The target is a TOBE domain-containing protein from Echinicola.

Target sequence: MNQVEGQISGIQSSDHMSLVFLDLGNGIEFQSILLDTQESAHYLQKGNRVNILFKETELVLSKEKEINISLENQILASITEIKKGEILTRIRLKTVIGDLVALISTTSSNNMSLKVKEPILAMVKFNEVILSPL

Starting antibody Fv, numbered sequentially along each chain: VH: QVQLKESGPGLVAPSQSLSITCTVSGLSLSNHALNWVRQPPGKGLEWLGMIPYFGPTSYNSTLKSRLSISKDNSKSQIFLKMNSLQTIDDARYYCVRLDELDGTFRYWGQGTLVTVSA VL: QAVVTQESALTTSPGETVTLTCRSSTGAVTTGNYANWVQEKPDHLFTGLIGATSNRGPGVPARFSGSLIGDKAALTITGAQTEDEAIYFCALWFNSRWVFGGGTKLTVL

In silico complex, binder last:
């Protein structure tokens, strides 16, 4: 489980859901979609700090630094470690906001020819991002 | 290669508005903000504001009432507007972008000099 | 509003180690302030040296290092050189805003 800390920079609510904008620092932003509102979850307030969580299996990697794709949350990283298993490969990533881990199929890792120190774009869809109070 | 170029009016009359355009070219960078910074003659750097890729803009708290930052993604352009200019607003204005990997203030335009004079 | 404070001027000699500091009016500087160091040389030549407290930019000489020392961010130049004579700005991140310090004029004699 990847975990970083950020600040709620904005909230857009409609009926029973909220789109939450998150400031991770250093100009890096994420979004999360929740089935909560400011009324149903009191921690959802602009300015509040929150834990931002997403699974290692939900972190998508691309060698293209720019991609027109519906993965809203994107951050450039450097590969620091590749641990290859028979089915799954664990990739450690250094980013400006901290370290992340991606868990991808070994077939994908081989086909992409991933290398340590290589820049790579890491992405996660907004519905795979979970928020929790500090 | 990321390149930034500011284009501004040069000379502005007091109490008028300033509009500066930053044109971005080269490798497009996601999830990084573009920053506006100015340097008055003989003085230090002053951060004016930031426009992120998709979230809300942020502004220098003392200048917020006079500032507006916007963008046109189709033209790769970012705009700075400042109202009610006075001589204290004389400065070289820069658009600045951080490096996505190391977080340094790496990419600077050449700056555009703005002088407020009657 | 947060105020970021730097030494106004420092003097060093070639080969010496010098440390520039960056203080926040709101309290101790942490990694969450993403301390940044920018070098200005004549004719408005700006170079981003350090980002996120300690990350050296590409092409930045290894003699430049960033850290947190006590309650402050610090830029250390180990073995200063004559070309390091410049103005050094720090910037700290405060909840959606950057704040620059006033800059330190470093003289290398």
């Amino acid at each position: 489980m990847n975990q970083v800390e950020g600040q709620i920079s904005g909230i857009q609510s409609s009926d029973h859901m909220s789109l939450v904008f998150l400031d991770l620092g250093n100009g890096i932003e994420f979004q999360s979609i929740l089935l909560d509102t400011q009324e149903s979850a009191h921690y959802l307030q602009k300015g509040n700090r929150v834990n931002i969580l997403f699974k290692e299996t939900e972190l998508v990697l691309s060698k293209e630094k720019e991609i027109n794709i519906s993965l809203e949350n994107q951050i450039l990283a450097s590969i620091t470690e590749i641990k290859k298993g028979e089915i799954l490969t664990r990739i450690r990533l250094k980013t400006v906001i901290g370290d992340l881990v991606a868990l991808i199929s070994t077939t994908s890792s081989n086909n992409m020819s991933l290398k340590v120190k290589e820049p790579i774009l890491a992405m996660v869809k907004f519905n795979e991002v979970i928020l929790s109070p500090l | 290669q990321v390149q930034l170029k500011e284009s501004g009016p040069g000379l502005v009359a007091p109490s008028q508005s300033l509009s500066i355009t930053c044109t971005v070219s080269g490798l497009s960078l996601s999830n990084h903000a573009l920053n506006w910074v100015r340097q008055p003659p003989g003085k230090g750097l002053e951060w004016l504001g930031m426009i992120p890729y998709f979230g809300p803009t942020s502004y220098n708290s003392t200048l917020k009432s006079r500032l507006s930052i916007s963008k046109d993604n189709s033209k790769s352009q970012i705009f700075l507007k400042m109202n009610s200019l006075q001589t204290i607003d004389d400065a070289r204005y820069y658009c600045v972008r951080l490096d996505e990997l190391d977080g340094t203030f790496r990419y600077w335009g050449q700056g555009t000099l703005v002088t407020v004079s009657a | 509003q947060a105020v970021v404070t730097q030494e106004s001027a420092l003097t060093t000699s070639p080969g010496e180690t010098v440390t520039l500091t960056c203080r926040s009016s709101t309290g101790a500087v942490t990694t969450g302030n993403y301390a940044n160091w920018v070098q200005e040389k004549p004719d408005h030549l700006f170079t981003g040296l350090i980002g996120a407290t300690s990350n050296r930019g590409p092409g930045v000489p290894a003699r430049f290092s960033g850290s947190l020392i006590g309650d402050k961010a610090a830029l250390t130049i180990t073995g200063a050189q004559t070309e390091d004579e410049a103005i050094y700005f720090c910037a700290l991140w405060f909840n959606s805003r950057w704040v620059f310090g006033g800059g330190t004029k470093l003289t290398v004699l």

Every structure and outcome here is a computed prediction, and none has been measured.

What does VH G103N do in CDR-H3, where the glycine only grazes target N26 and V96? It scores far below the starting design. The asparagine packs on V96 and VL W93 gains target N26, but VL Y34 loses target I97. There may be little room for a side chain here.

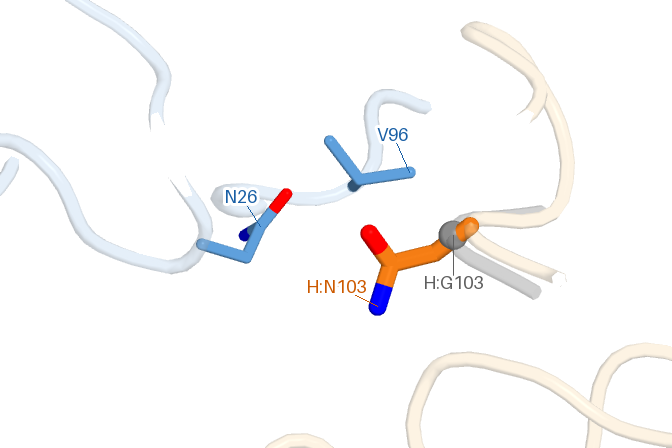
VH G103N beside target N26 and V96, with the old residue gray, the new one orange and the target blue. Here and below, any dashes link polar atoms that lie close in one sampled model; the text follows the consensus of the predictions, so the two can differ.

How does VH L101F fare, replacing a CDR-H3 leucine that rests on target L76 and A77? It is computed to be strongly unfavorable. The phenylalanine keeps both partners and adds target K65 and P119, so lost contacts are not the explanation. Perhaps a rigid ring fits this patch less comfortably than a branched side chain.

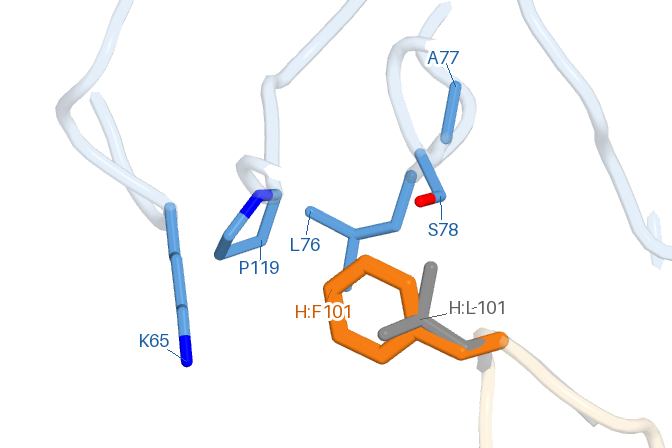
VH L101F with target K65, L76, A77, S78 and P119.

In CDR-L1, VL Y34 hydrogen-bonds to the backbone of target L24 and packs on G25, N26 and I97, so what follows from Y34N? The design scores below the incumbent, still the starting sequence. Asparagine packs on and hydrogen-bonds to N26 alone, which probably cannot replace the ring's broad coverage.

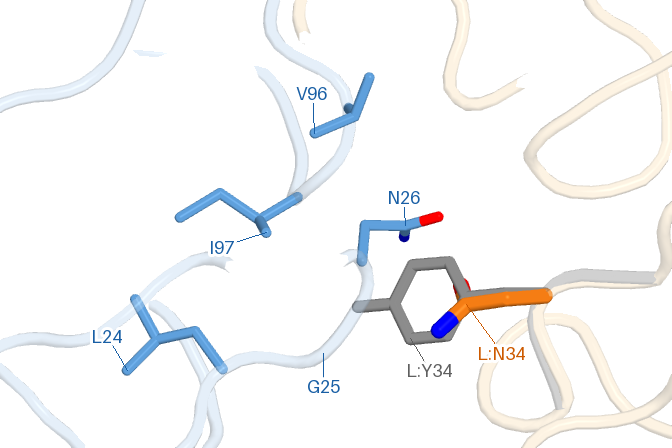
VL Y34N with target L24, G25, N26, V96 and I97.

What about VH L98S, at a CDR-H3 leucine that just brushes target N26? This round scores far below the incumbent. Serine makes no lasting target contact, and the binder shifts: VL Y34 and W93 gain contacts, while CDR-H2 loses packing on target F21 and E29 and a hydrogen bond to E29. The leucine may support the loops from within.

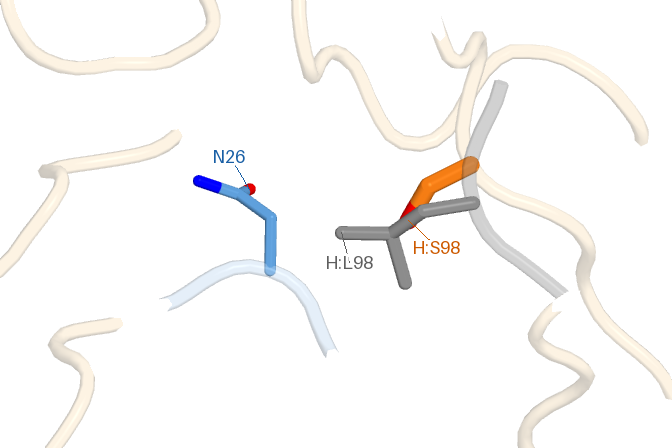
VH L98S with target N26.

How do VH N31T and VL Y34P do together, when the asparagine skims target Q74 and the tyrosine spans target L24 to N26 and I97? The pair is computed to be highly unfavorable, and no reliable binding pose emerges. Proline removes the ring and constrains the backbone, making it a plausible cause, but the two effects cannot be separated.

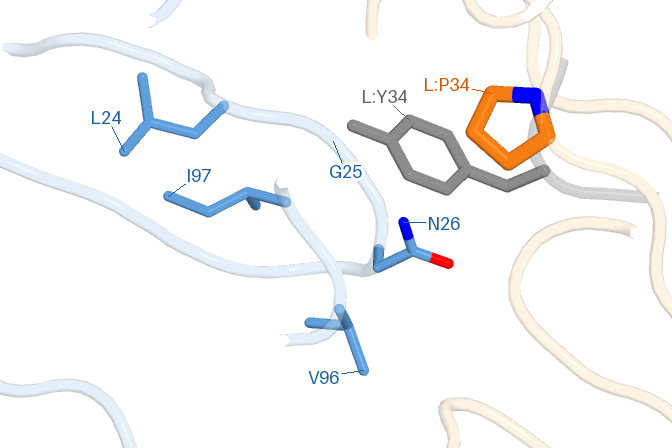
VL Y34P with target L24, G25, N26, V96 and I97.

What happens with VH N31H, at that same CDR-H1 asparagine on the fringe of target Q74? It scores above the incumbent and takes its place. Histidine both packs on and hydrogen-bonds to Q74, and VH A33 now meets target G27. A larger polar side chain seems to bridge a gap that asparagine left open.

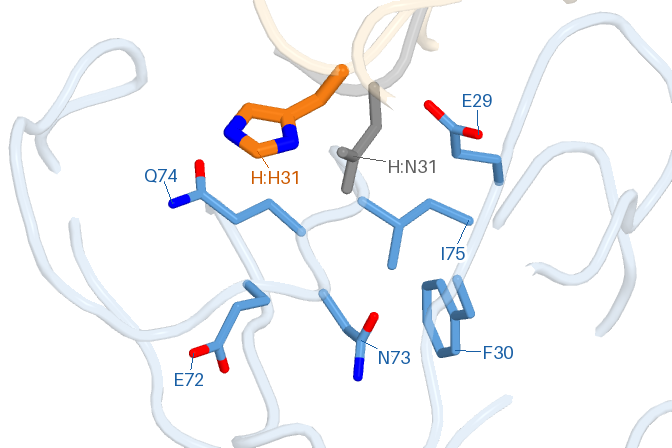
VH N31H with target E29, F30, E72, N73, Q74 and I75.

With VH L101 now lying against target L76, A77 and P119, what comes of L101Y? The result falls far below the incumbent, with no dependable pose to inspect. Both aromatic replacements have fared badly, suggesting that this site suits leucine's size and shape.

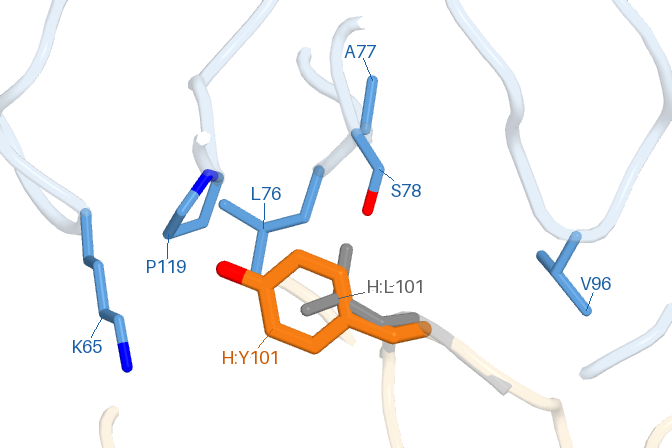
VH L101Y with target K65, L76, A77, S78, V96 and P119.

Where does VL Y34I land, given the tyrosine's bond to target L24 and its packing on G25, N26 and I97? It lands far below the incumbent. Isoleucine reaches only G25, and VH contacts with target S9, F21 and G27 disappear too. Hydrophobicity alone is apparently insufficient without the reach of a flat ring.

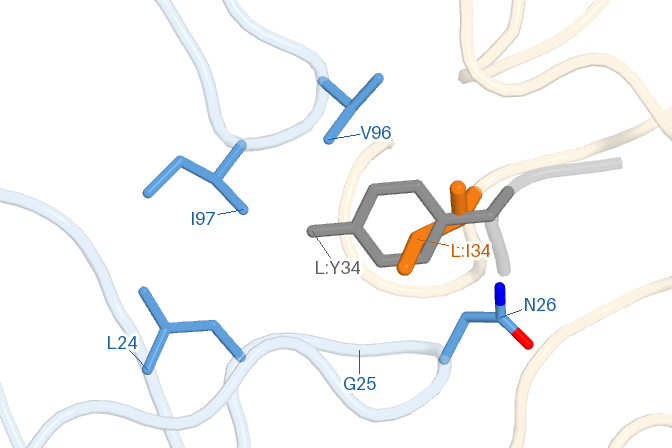
VL Y34I with target L24, G25, N26, V96 and I97.

What is the effect of VH S30T/F54V? The serine lightly touches target E66, while the CDR-H2 phenylalanine packs on target F21, E29, Q31 and E72 and bonds to E29 through its backbone. The pair scores about level with the incumbent, which stays. Threonine makes no steady contact, and valine keeps only F21 and the backbone bond. VH H31 loses its bond to target Q74, but new bonds from VH H32 to target E66 and VH Y53 to target E29 may compensate.

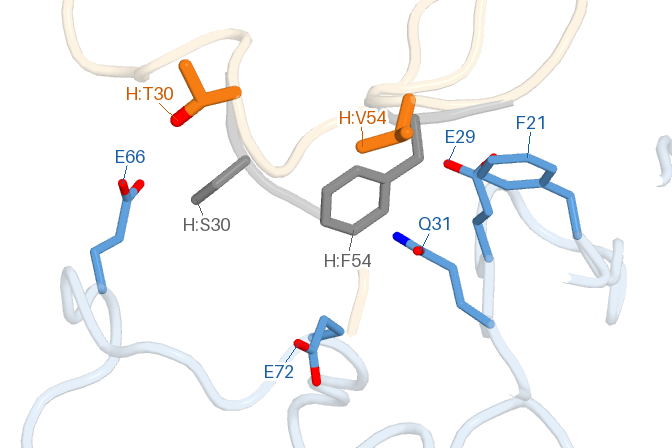
VH S30T/F54V with target F21, E29, Q31, E66 and E72.

VH Y53 meets target E29 through a backbone hydrogen bond, so how does Y53K compare? It is computed to be favorable and is carried forward. Lysine keeps that bond. Meanwhile VH H31 leaves target Q74 for E66 and the backbone of I67, and VH H32 bonds to target E66. A positive charge may suit the acidic target residues E29 and E72, although no salt bridge appears.

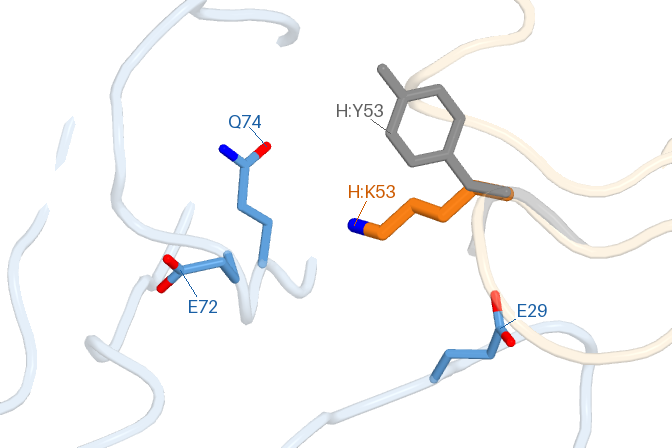
VH Y53K with target E29, E72 and Q74.

What does VH E100L bring, where the CDR-H3 glutamate packs on target L76? It scores below the incumbent. Leucine still touches L76, but CDR-H1 loses hydrogen bonds to target E66 and I67 and packing on G27. The local contact does not explain this, and the effect may be indirect.

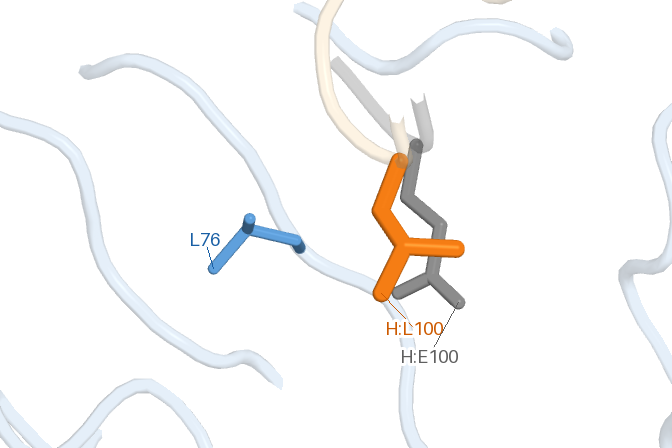
VH E100L with target L76.

How does CDR-H2 respond to VH P52G/P56I, which replaces prolines lying on target E29 and S9, respectively? The pair scores above the incumbent and succeeds it. Glycine scarcely reaches E29, while isoleucine packs on target F21. VH H31 and F54 each lose a hydrogen bond, and VH A33 leaves target G27. A freer loop and hydrophobic packing on F21 might outweigh those losses, but neither substitution can be credited alone.

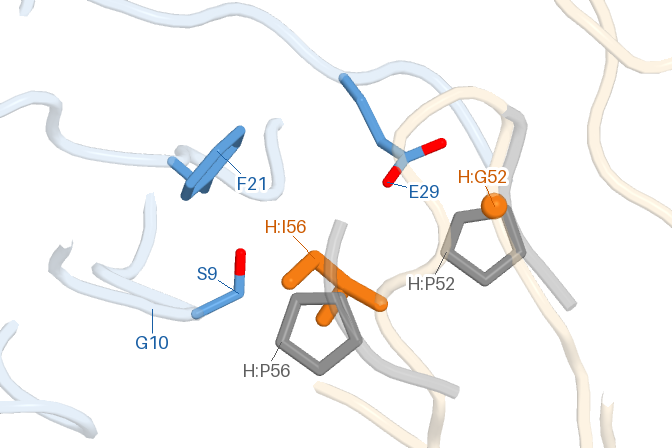
VH P52G/P56I with target S9, G10, F21 and E29.

What about VL Y34F, which removes the hydroxyl from the tyrosine that bonds to target L24 and covers G25, N26 and I97? The computed outcome is essentially unchanged, and tyrosine is retained. Phenylalanine holds N26 and I97 without the hydrogen bond, while a few contacts elsewhere rearrange. Set beside asparagine and isoleucine, this suggests that the ring matters more than the hydroxyl.

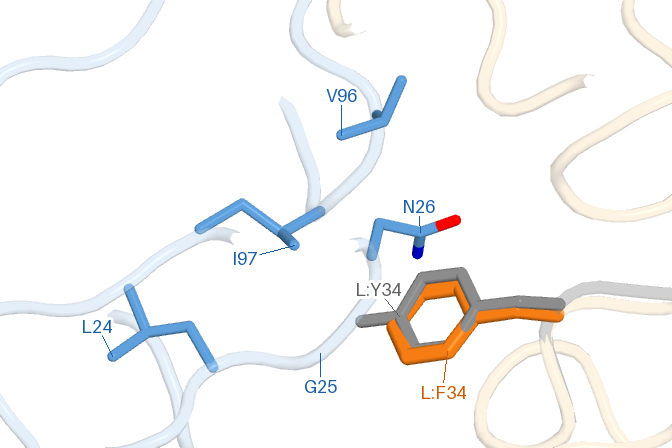
VL Y34F with target L24, G25, N26, V96 and I97.

How does VH I56V/G103M fare, with the isoleucine resting on target F21 and the glycine only just reaching target N26 and V96? It is computed to be strongly unfavorable. Valine keeps F21, and methionine packs on target N26, I28 and V96. However, VL Y34 loses target I97, as it did with G103N, and VL N55 loses its bond to target K94. Crowding at VH position 103 is the likelier cause, though this round does not isolate it.

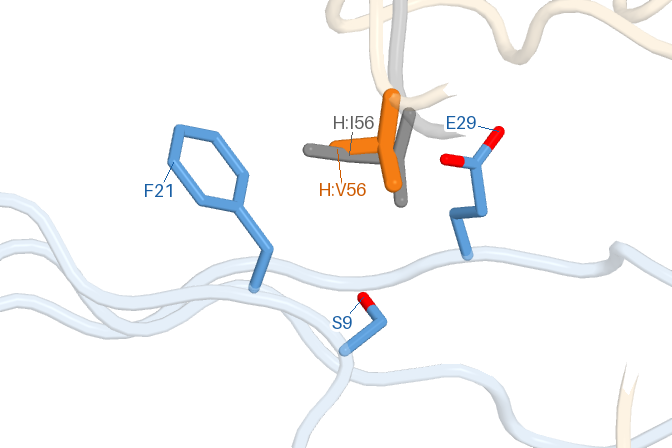
VH I56V with target S9, F21 and E29.

The best design overall carries VH N31H/P52G/Y53K/P56I with VL unchanged. It scores far above the start, and its interface is predicted with confidence.

Final sequence: VH: QVQLKESGPGLVAPSQSLSITCTVSGLSLSHHALNWVRQPPGKGLEWLGMIGKFGITSYNSTLKSRLSISKDNSKSQIFLKMNSLQTIDDARYYCVRLDELDGTFRYWGQGTLVTVSA VL: QAVVTQESALTTSPGETVTLTCRSSTGAVTTGNYANWVQEKPDHLFTGLIGATSNRGPGVPARFSGSLIGDKAALTITGAQTEDEAIYFCALWFNSRWVFGGGTKLTVL

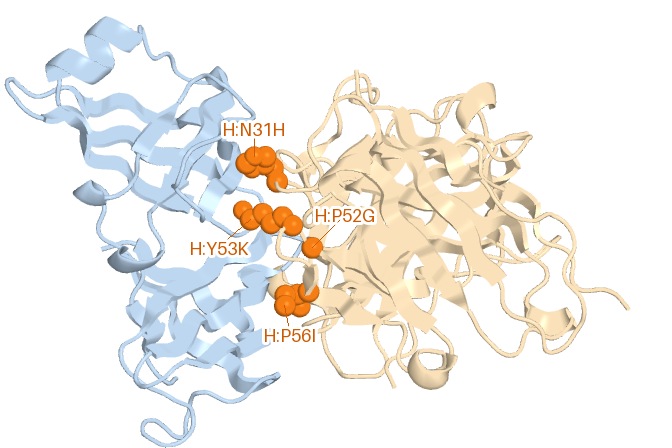
The final complex, with the target pale blue, the binder pale orange and the side chains that differ from the start as orange spheres.

For this target, the predictions favor an aromatic ring at VL 34 over the target's L24 to N26 stretch and I97, flanked by VL W93 on G25 and VL W98 on N26. They favor leucine at VH 101 against target L76, A77, S78 and P119. In CDR-H2, they favor hydrophobic residues at VH 54 and 56 against target F21, with glycine at 52 in the same combination, and lysine at 53 beside target E29 and E72. The ring at VH 54 may be dispensable.

Polar contacts complete the modelled interface. VH S28, H31 and H32 gather around target E66, VL N55 bonds to target K94, and VL N95 bonds to target R49.

The predictions disfavor aromatic rings at VH 101, the nonaromatic residues tried at VL 34, and the side chains tried in place of VH G103. They also favor keeping VH L98 and E100, whose replacement disturbs distant contacts even though they touch little of the target themselves.